Substitutions in a nanobody against a Pontibacter N-acetyltransferase

The target was an N-acetyltransferase from Pontibacter.

Target sequence: MYSYLLEELSKAIGARLLVQFEYNGSIYVVEPHLVGHNHNHQDCLCAWLAERLKGADEKNRWHCFMLSDIRNLKLLDKRFSQHRPGYDPYDNSMSRIYYRI

Starting nanobody, numbered sequentially along the chain: QVQLVESGGGLVQPGRSLRLSCAASGYDISDDLMAWYRQAPGKQRELVASILSDGDANYADSVKGRFTISRDNGKNTVYLQMNSLKPEDTAVYYCNVPSTNYWGQGTQVTVSS

All structures and binding outcomes described here were computed, and none was measured.

Trial 1 made L52I and Y59F in CDR2. Leu52 had rested against target Val29 and Glu51, and the Tyr59 backbone had hydrogen-bonded to target Lys74. Binding was examined for the variant, and the prediction was a loss relative to the starting design. Both new residues kept those contacts, and binder Asn58 gained one with target Gln20, so the contacts did not explain the loss.

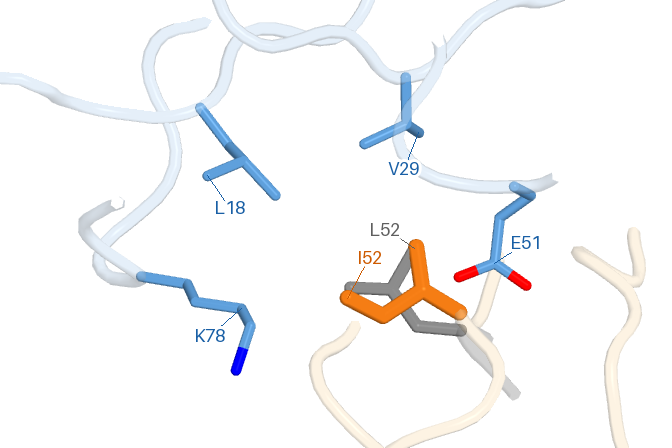
L52I, with the old side chain in gray, the new one in orange, and target Leu18, Val29, Glu51 and Lys78 in blue. Only one of the repeated predictions is pictured each time, with dashes for its possible hydrogen bonds; the discussion ignores those that don't recur across predictions.

Trial 2 combined D32H in CDR1 with S53K in CDR2. Asp32 had grazed target Glu51 and Arg52, while Ser53 had hydrogen-bonded to that glutamate through both backbone and side chain. The pair pushed predicted binding downward. The variant could not be placed reliably on the target. Lysine may have been too long to replace serine's close hydrogen bond, despite its complementary charge, though D32H could also have contributed.

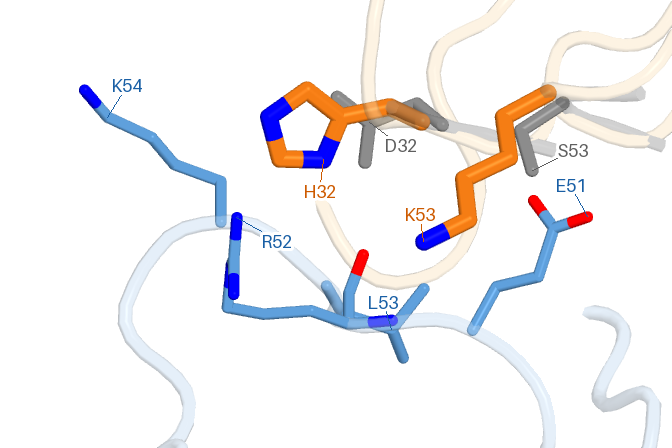
D32H and S53K beside target Glu51, Arg52, Leu53 and Lys54.

Trial 3 made P98V and N101P in CDR3. Pro98 had lain against target Ile27 and made a backbone hydrogen bond to target Ser26, while Asn101 had no consistent partner. The substitutions compromised predicted affinity. Val98 kept only the Ile27 contact, and binder Leu33 lost its backbone hydrogen bond to target Glu51. Removing one proline and adding another may have reshaped the loop.

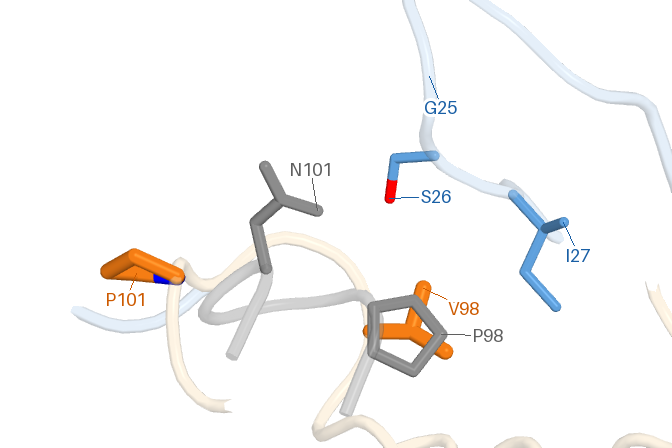
P98V and N101P with target Gly25, Ser26 and Ile27.

Trial 4 made D31Q in CDR1 and D56S in CDR2. Asp31 had only brushed target Glu51 and Arg52, and Asp56 had been similarly marginal at target Lys78. With both substitutions introduced, predicted affinity rose, and the variant became the current lead. Gln31 packed against target Arg52, while Ser56 had no lasting contact. The longer, neutral glutamine perhaps reached the arginine without repelling the adjacent glutamate, but neither substitution was tested alone.

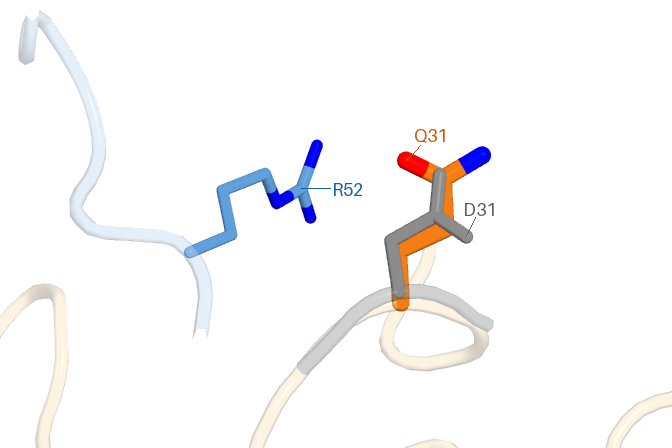
D31Q next to target Arg52.

Trial 5 paired S53N with P98I. Ser53 had supplied hydrogen bonds to target Glu51, and Pro98 had touched target Ile27. When binding was modelled, the result was a large loss relative to the current lead. No dependable complex emerged. Both replacements added bulk, so crowding at either site was plausible.

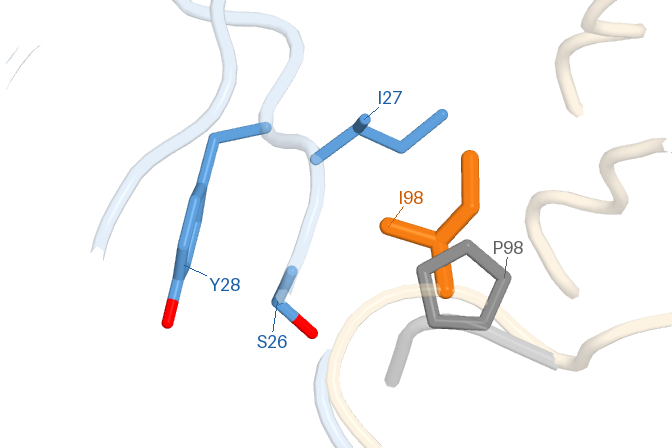
P98I overlaid on the earlier design's pose, with target Ser26, Ile27 and Tyr28.

Trial 6 made D28S in CDR1 and Y59R in CDR2. Asp28 had skimmed target Arg52, and Tyr59 had bonded through its backbone to target Lys74. Predicted binding moved essentially nowhere, and the current lead was kept. Ser28 stayed peripheral, and Arg59 only just reached the lysine. Binder Ser99 gained contact with target Arg52 and a backbone hydrogen bond to target Lys54, which binder Thr100 no longer packed against. These changes may have cancelled out.

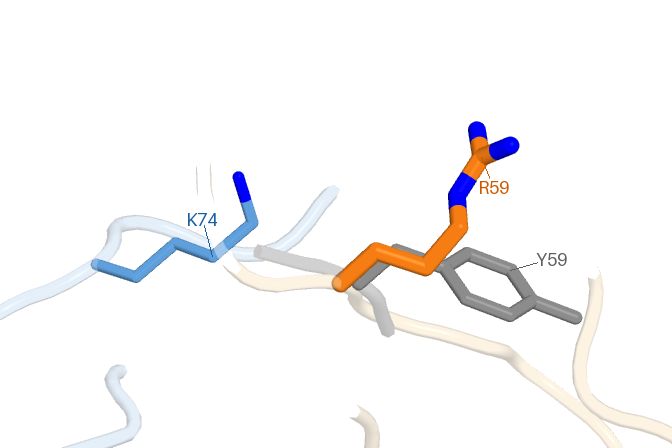
Y59R near target Lys74.

Trial 7 tested L52F alone, at the leucine lying against target Val29 and Glu51. The substitution severely compromised predicted affinity. The binding arrangement became uncertain. Phenylalanine preserved hydrophobicity, so its broad, rigid ring probably fitted this site poorly.

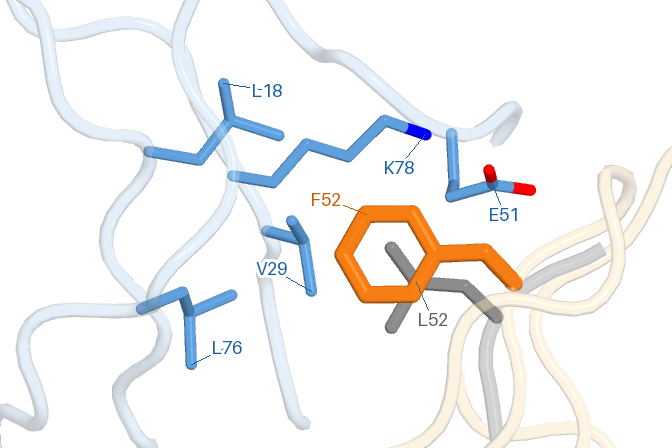
L52F among target Leu18, Val29, Glu51, Leu76 and Lys78.

Trial 8 made S99V in CDR3, where Ser99 had contacted target Leu53. With valine introduced, computed affinity fell. Val99 nevertheless touched target Arg52, Leu53 and Lys54 and formed a backbone-to-backbone hydrogen bond with the lysine. The added contacts did not account for the loss, although a side chain branching so near the backbone might have strained the loop.

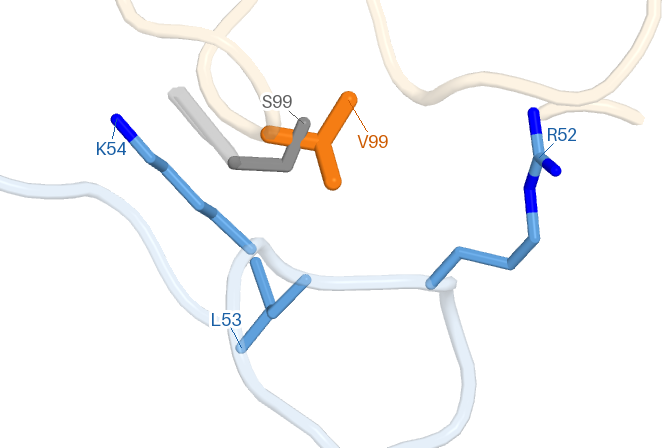
S99V alongside target Arg52, Leu53 and Lys54.

Trial 9 combined L52W with Y102L in CDR3. Leu52 had sat against target Val29 and Glu51, and Tyr102 had made glancing contact with target Lys54. Binding was computed for this variant and came out far below the current lead. No trustworthy placement was found. Since phenylalanine alone had been so costly at position 52, the still larger tryptophan was the likelier cause.

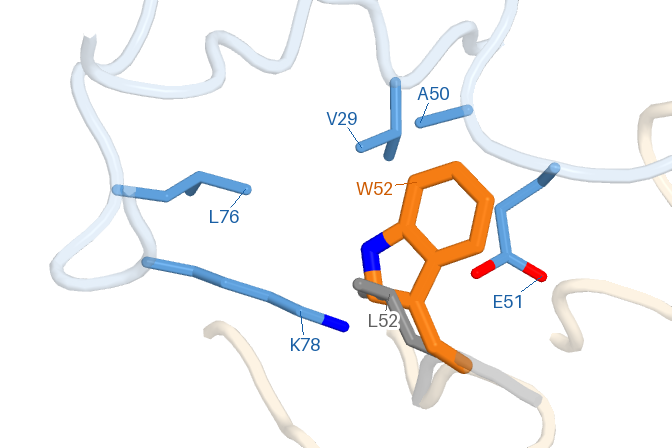
L52W overlaid on the earlier design's pose, with target Val29, Ala50, Glu51, Leu76 and Lys78.

Trial 10 made S50A and D54N in CDR2. Ser50 had hydrogen-bonded to target Gln20, and Asp54 had formed a salt bridge with target Lys78. The pair left predicted binding basically where it was and was not carried forward. Both interactions faded to light touches, while binder Asn58 gained a hydrogen bond to target Gln20 and contact with target Lys74, possibly compensating.

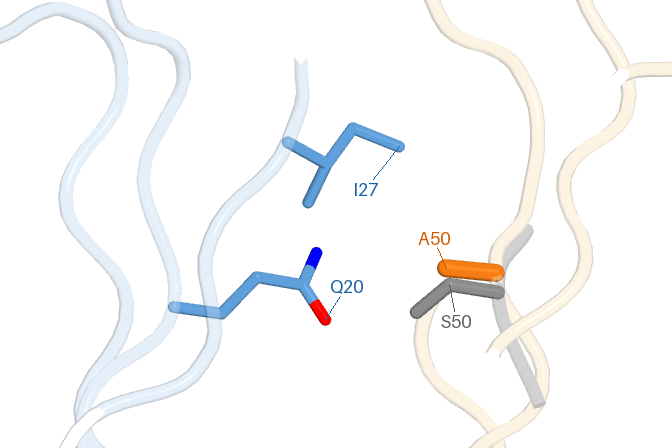
S50A with target Gln20 and Ile27.

Trial 11 made D54Y alone, replacing the aspartate paired with target Lys78. The substitution sharply reduced predicted affinity. The model gave no reliable bound structure. Losing the salt bridge had been tolerated in the previous trial, so tyrosine's bulk seemed a better explanation than the missing charge.

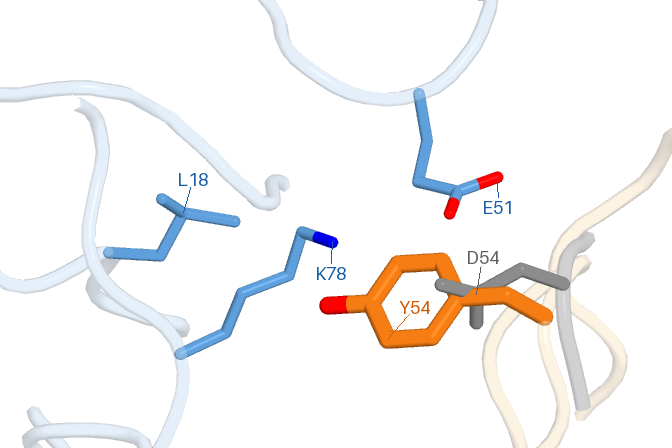
D54Y near target Leu18, Glu51 and Lys78.

Trial 12 combined D32N and P98F. In the current lead, Asp32 formed a salt bridge with target Arg52, and Pro98 leaned on target Ile27. With these substitutions introduced, predicted affinity fell steeply. Asn32 only grazed target Glu51, Arg52 and Leu53, and Phe98 made equally faint contact with target Ile27, Leu53 and Lys54. The lost charge pair, an ill-fitting ring or both could have been responsible.

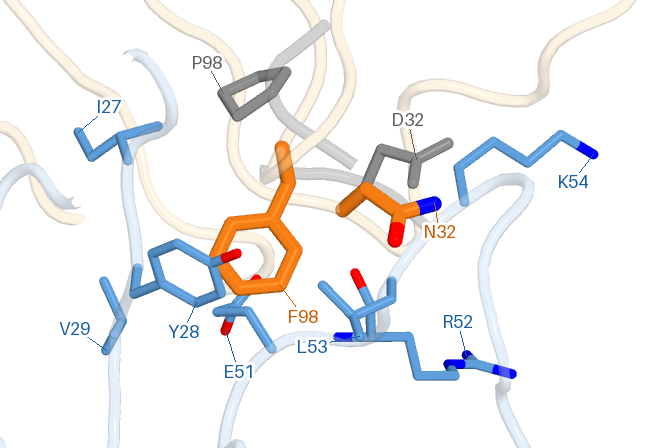
P98F and D32N with target residues including Ile27, Glu51, Arg52, Leu53 and Lys54.

Trial 13 tested N58F in CDR2, where Asn58 had rested on target Leu76. Binding was examined, and the predicted result was a gain, so N58F joined D31Q and D56S in the current lead. Phe58 packed against target Leu76 and Lys78. Binder Leu52 additionally reached target Ala50 and Lys78, and binder Ser56 hydrogen-bonded to that lysine, although binder Tyr59 lost its bond to target Lys74. The ring probably covered the leucine and the lysine's hydrocarbon stem better than a small polar amide had.

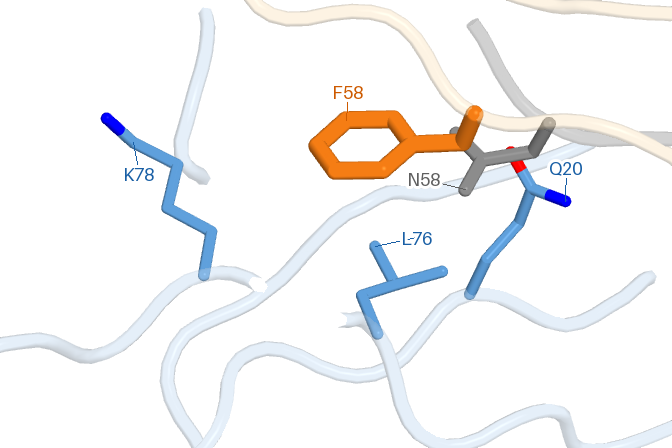
N58F beside target Gln20, Leu76 and Lys78.

Trial 14 made L33P in CDR1. Leu33 had spanned target Ile27, Val29 and Glu51. The substitution pushed predicted binding far downward. The complex could no longer be modelled with confidence. Proline probably lacked the reach to cover the target's hydrophobic strand residues, and it may also have distorted the binder's backbone.

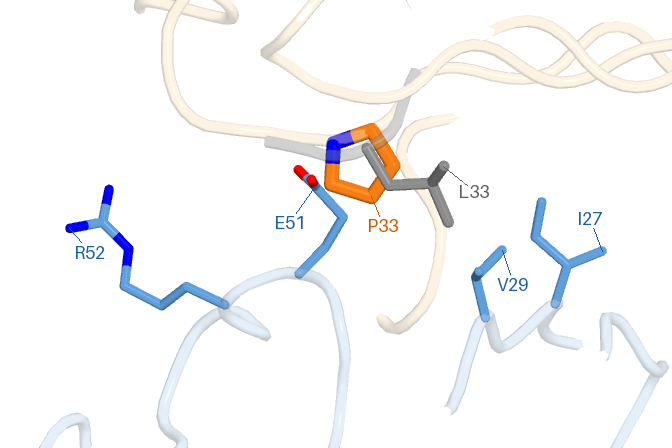
L33P with target Ile27, Val29, Glu51 and Arg52.

Trial 15 paired Y27T in CDR1 with P98A in CDR3. Tyr27 had lain against target Lys54, and Pro98 against target Ile27. The pair boosted predicted affinity, and both entered the current lead. Thr27 kept its contact with the lysine and added a hydrogen bond, while Ala98 scarcely reached the isoleucine. Target Lys54 also gained a backbone hydrogen bond from binder Asp28 and packing from binder Asp32 and Tyr102, while binder Leu52 left target Lys78. The smaller residues may have let both loops close around target Lys54, though their separate contributions were unresolved.

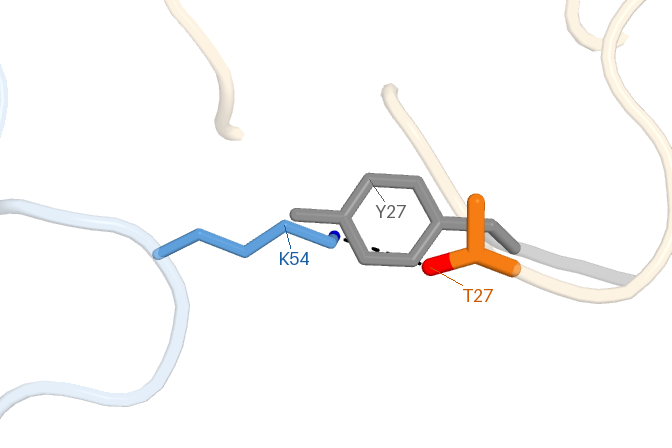
Y27T next to target Lys54.

Trial 16 made F58I and S99G. Phe58 had covered target Leu76 and Lys78, and Ser99 had lightly touched target Ser26 and Leu53. With both introduced, predicted affinity held steady, and the current lead stayed. Ile58 met target Gln20 and Leu76, and the Gly99 backbone bonded to target Ser26. Binder Leu47, Val97 and Ala98 gained packing against target Glu22, Lys54 and Ile27, respectively. Binder Leu52 lost target Ala50, and the salt bridge from binder Lys64 to target Asp77 disappeared. Another hydrophobic residue thus seemed acceptable at position 58, at least alongside Gly99.

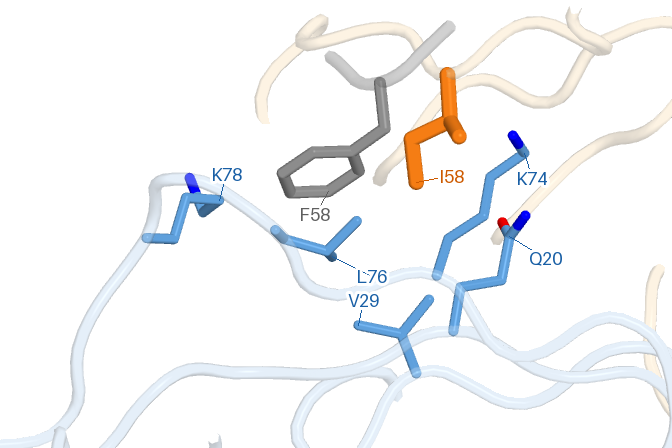
F58I among target Gln20, Val29, Lys74, Leu76 and Lys78.

Trial 17 tested L52V, at a leucine that now contacted target Val29 and Ala50. Modelled binding showed a large loss relative to the current lead. Val52 touched target Glu51 instead. Binder Ser99 gained a backbone hydrogen bond to target Ser26, but binder Lys64 lost its salt bridge with target Asp77. Valine was probably too short, which together with the earlier replacements suggested a site matched to leucine's length and shape.

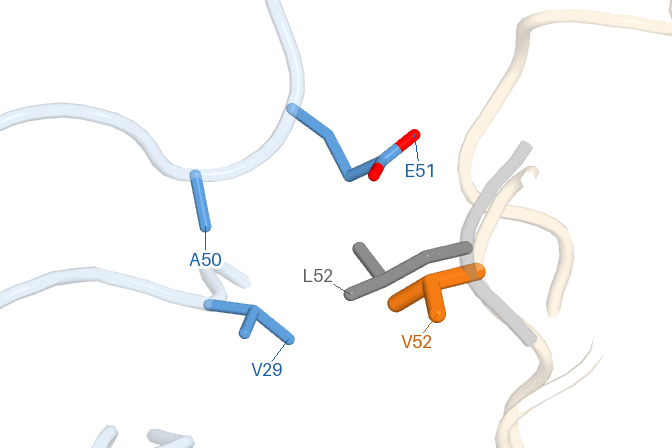
L52V with target Val29, Ala50 and Glu51.

Trial 18 made S99A, at the serine bordering target Ser26 and Leu53. The substitution pushed predicted binding neither up nor down and was not retained. Ala99 settled against target Tyr28. The serine hydroxyl appeared dispensable as long as the residue stayed small.

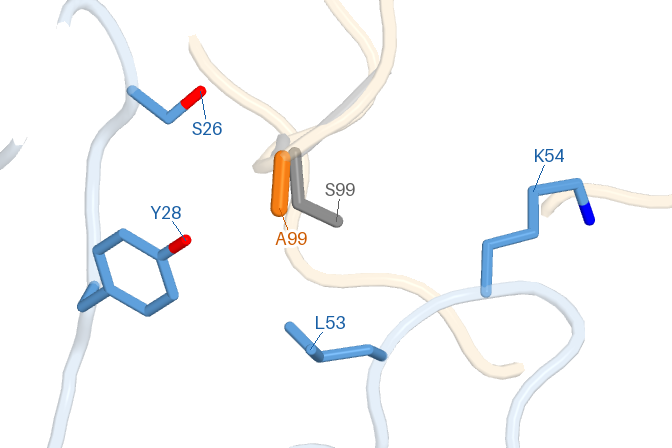
S99A near target Ser26, Tyr28, Leu53 and Lys54.

Trial 19 combined S53Q and D54N. Ser53 had hydrogen-bonded to target Glu51, and Asp54 had been salt-bridged to target Lys78. The pair greatly compromised predicted affinity. No convincing binding mode remained. D54N had been tolerated alongside S50A in an earlier design, so the likelier cause was glutamine being too long for serine's place.

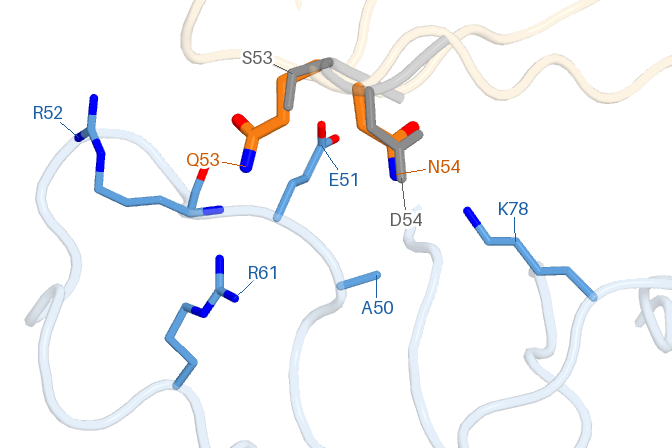
S53Q and D54N with target Ala50, Glu51, Arg52, Arg61 and Lys78.

The best design overall came from trial 15. It carried Y27T, D31Q, D56S, N58F and P98A, had a confidently modelled interface, and was predicted to bind far better than the starting nanobody.

Final sequence: QVQLVESGGGLVQPGRSLRLSCAASGTDISQDLMAWYRQAPGKQRELVASILSDGSAFYADSVKGRFTISRDNGKNTVYLQMNSLKPEDTAVYYCNVASTNYWGQGTQVTVSS

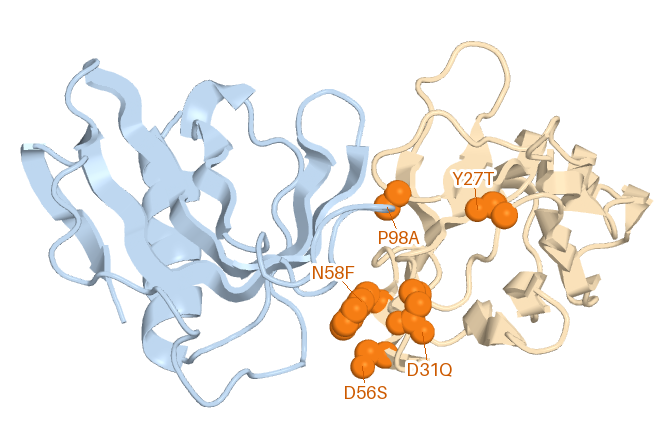
The whole final complex, with the target in pale blue, the binder in pale orange and the side chains that differ from the start as orange spheres.

Taken together, the predictions favored a closely fitted hydrophobic center, with binder Leu33, Leu47 and Leu52 over target Ile27, Val29, Ala50 and Glu51. Leucine was preferred at position 52 over every replacement tried. A hydrophobic residue at binder position 58 extended this surface over target Leu76, and N58F was the only substitution predicted to help when made alone.

Around that center, the predictions favored a small hydrogen-bonding serine at binder position 53 facing target Glu51, and polar partners for the target's lysines. Binder Thr27, Asp28 and Asp32 engaged target Lys54, the last through a salt bridge, with binder Thr100 and Tyr102 packed alongside. Binder Asp54 and Ser56 held target Lys78, and binder Ser50 bonded to target Gln20, although S50A and D54N were tolerated together. The binder's framework added salt bridges, never directly varied, from Asp61 to target Lys74 and from Lys64 to target Asp77.

Elsewhere in the binder, the predictions favored neutral residues at positions 31 and 56, tested as a pair, and small ones at 98 and 99. They disfavored aromatic rings at 52 and 54, valine at 52 and 99, and proline at 33. On the weaker evidence of paired substitutions, they also argued against enlarging positions 53 and 98 or giving up the negative charge at 32.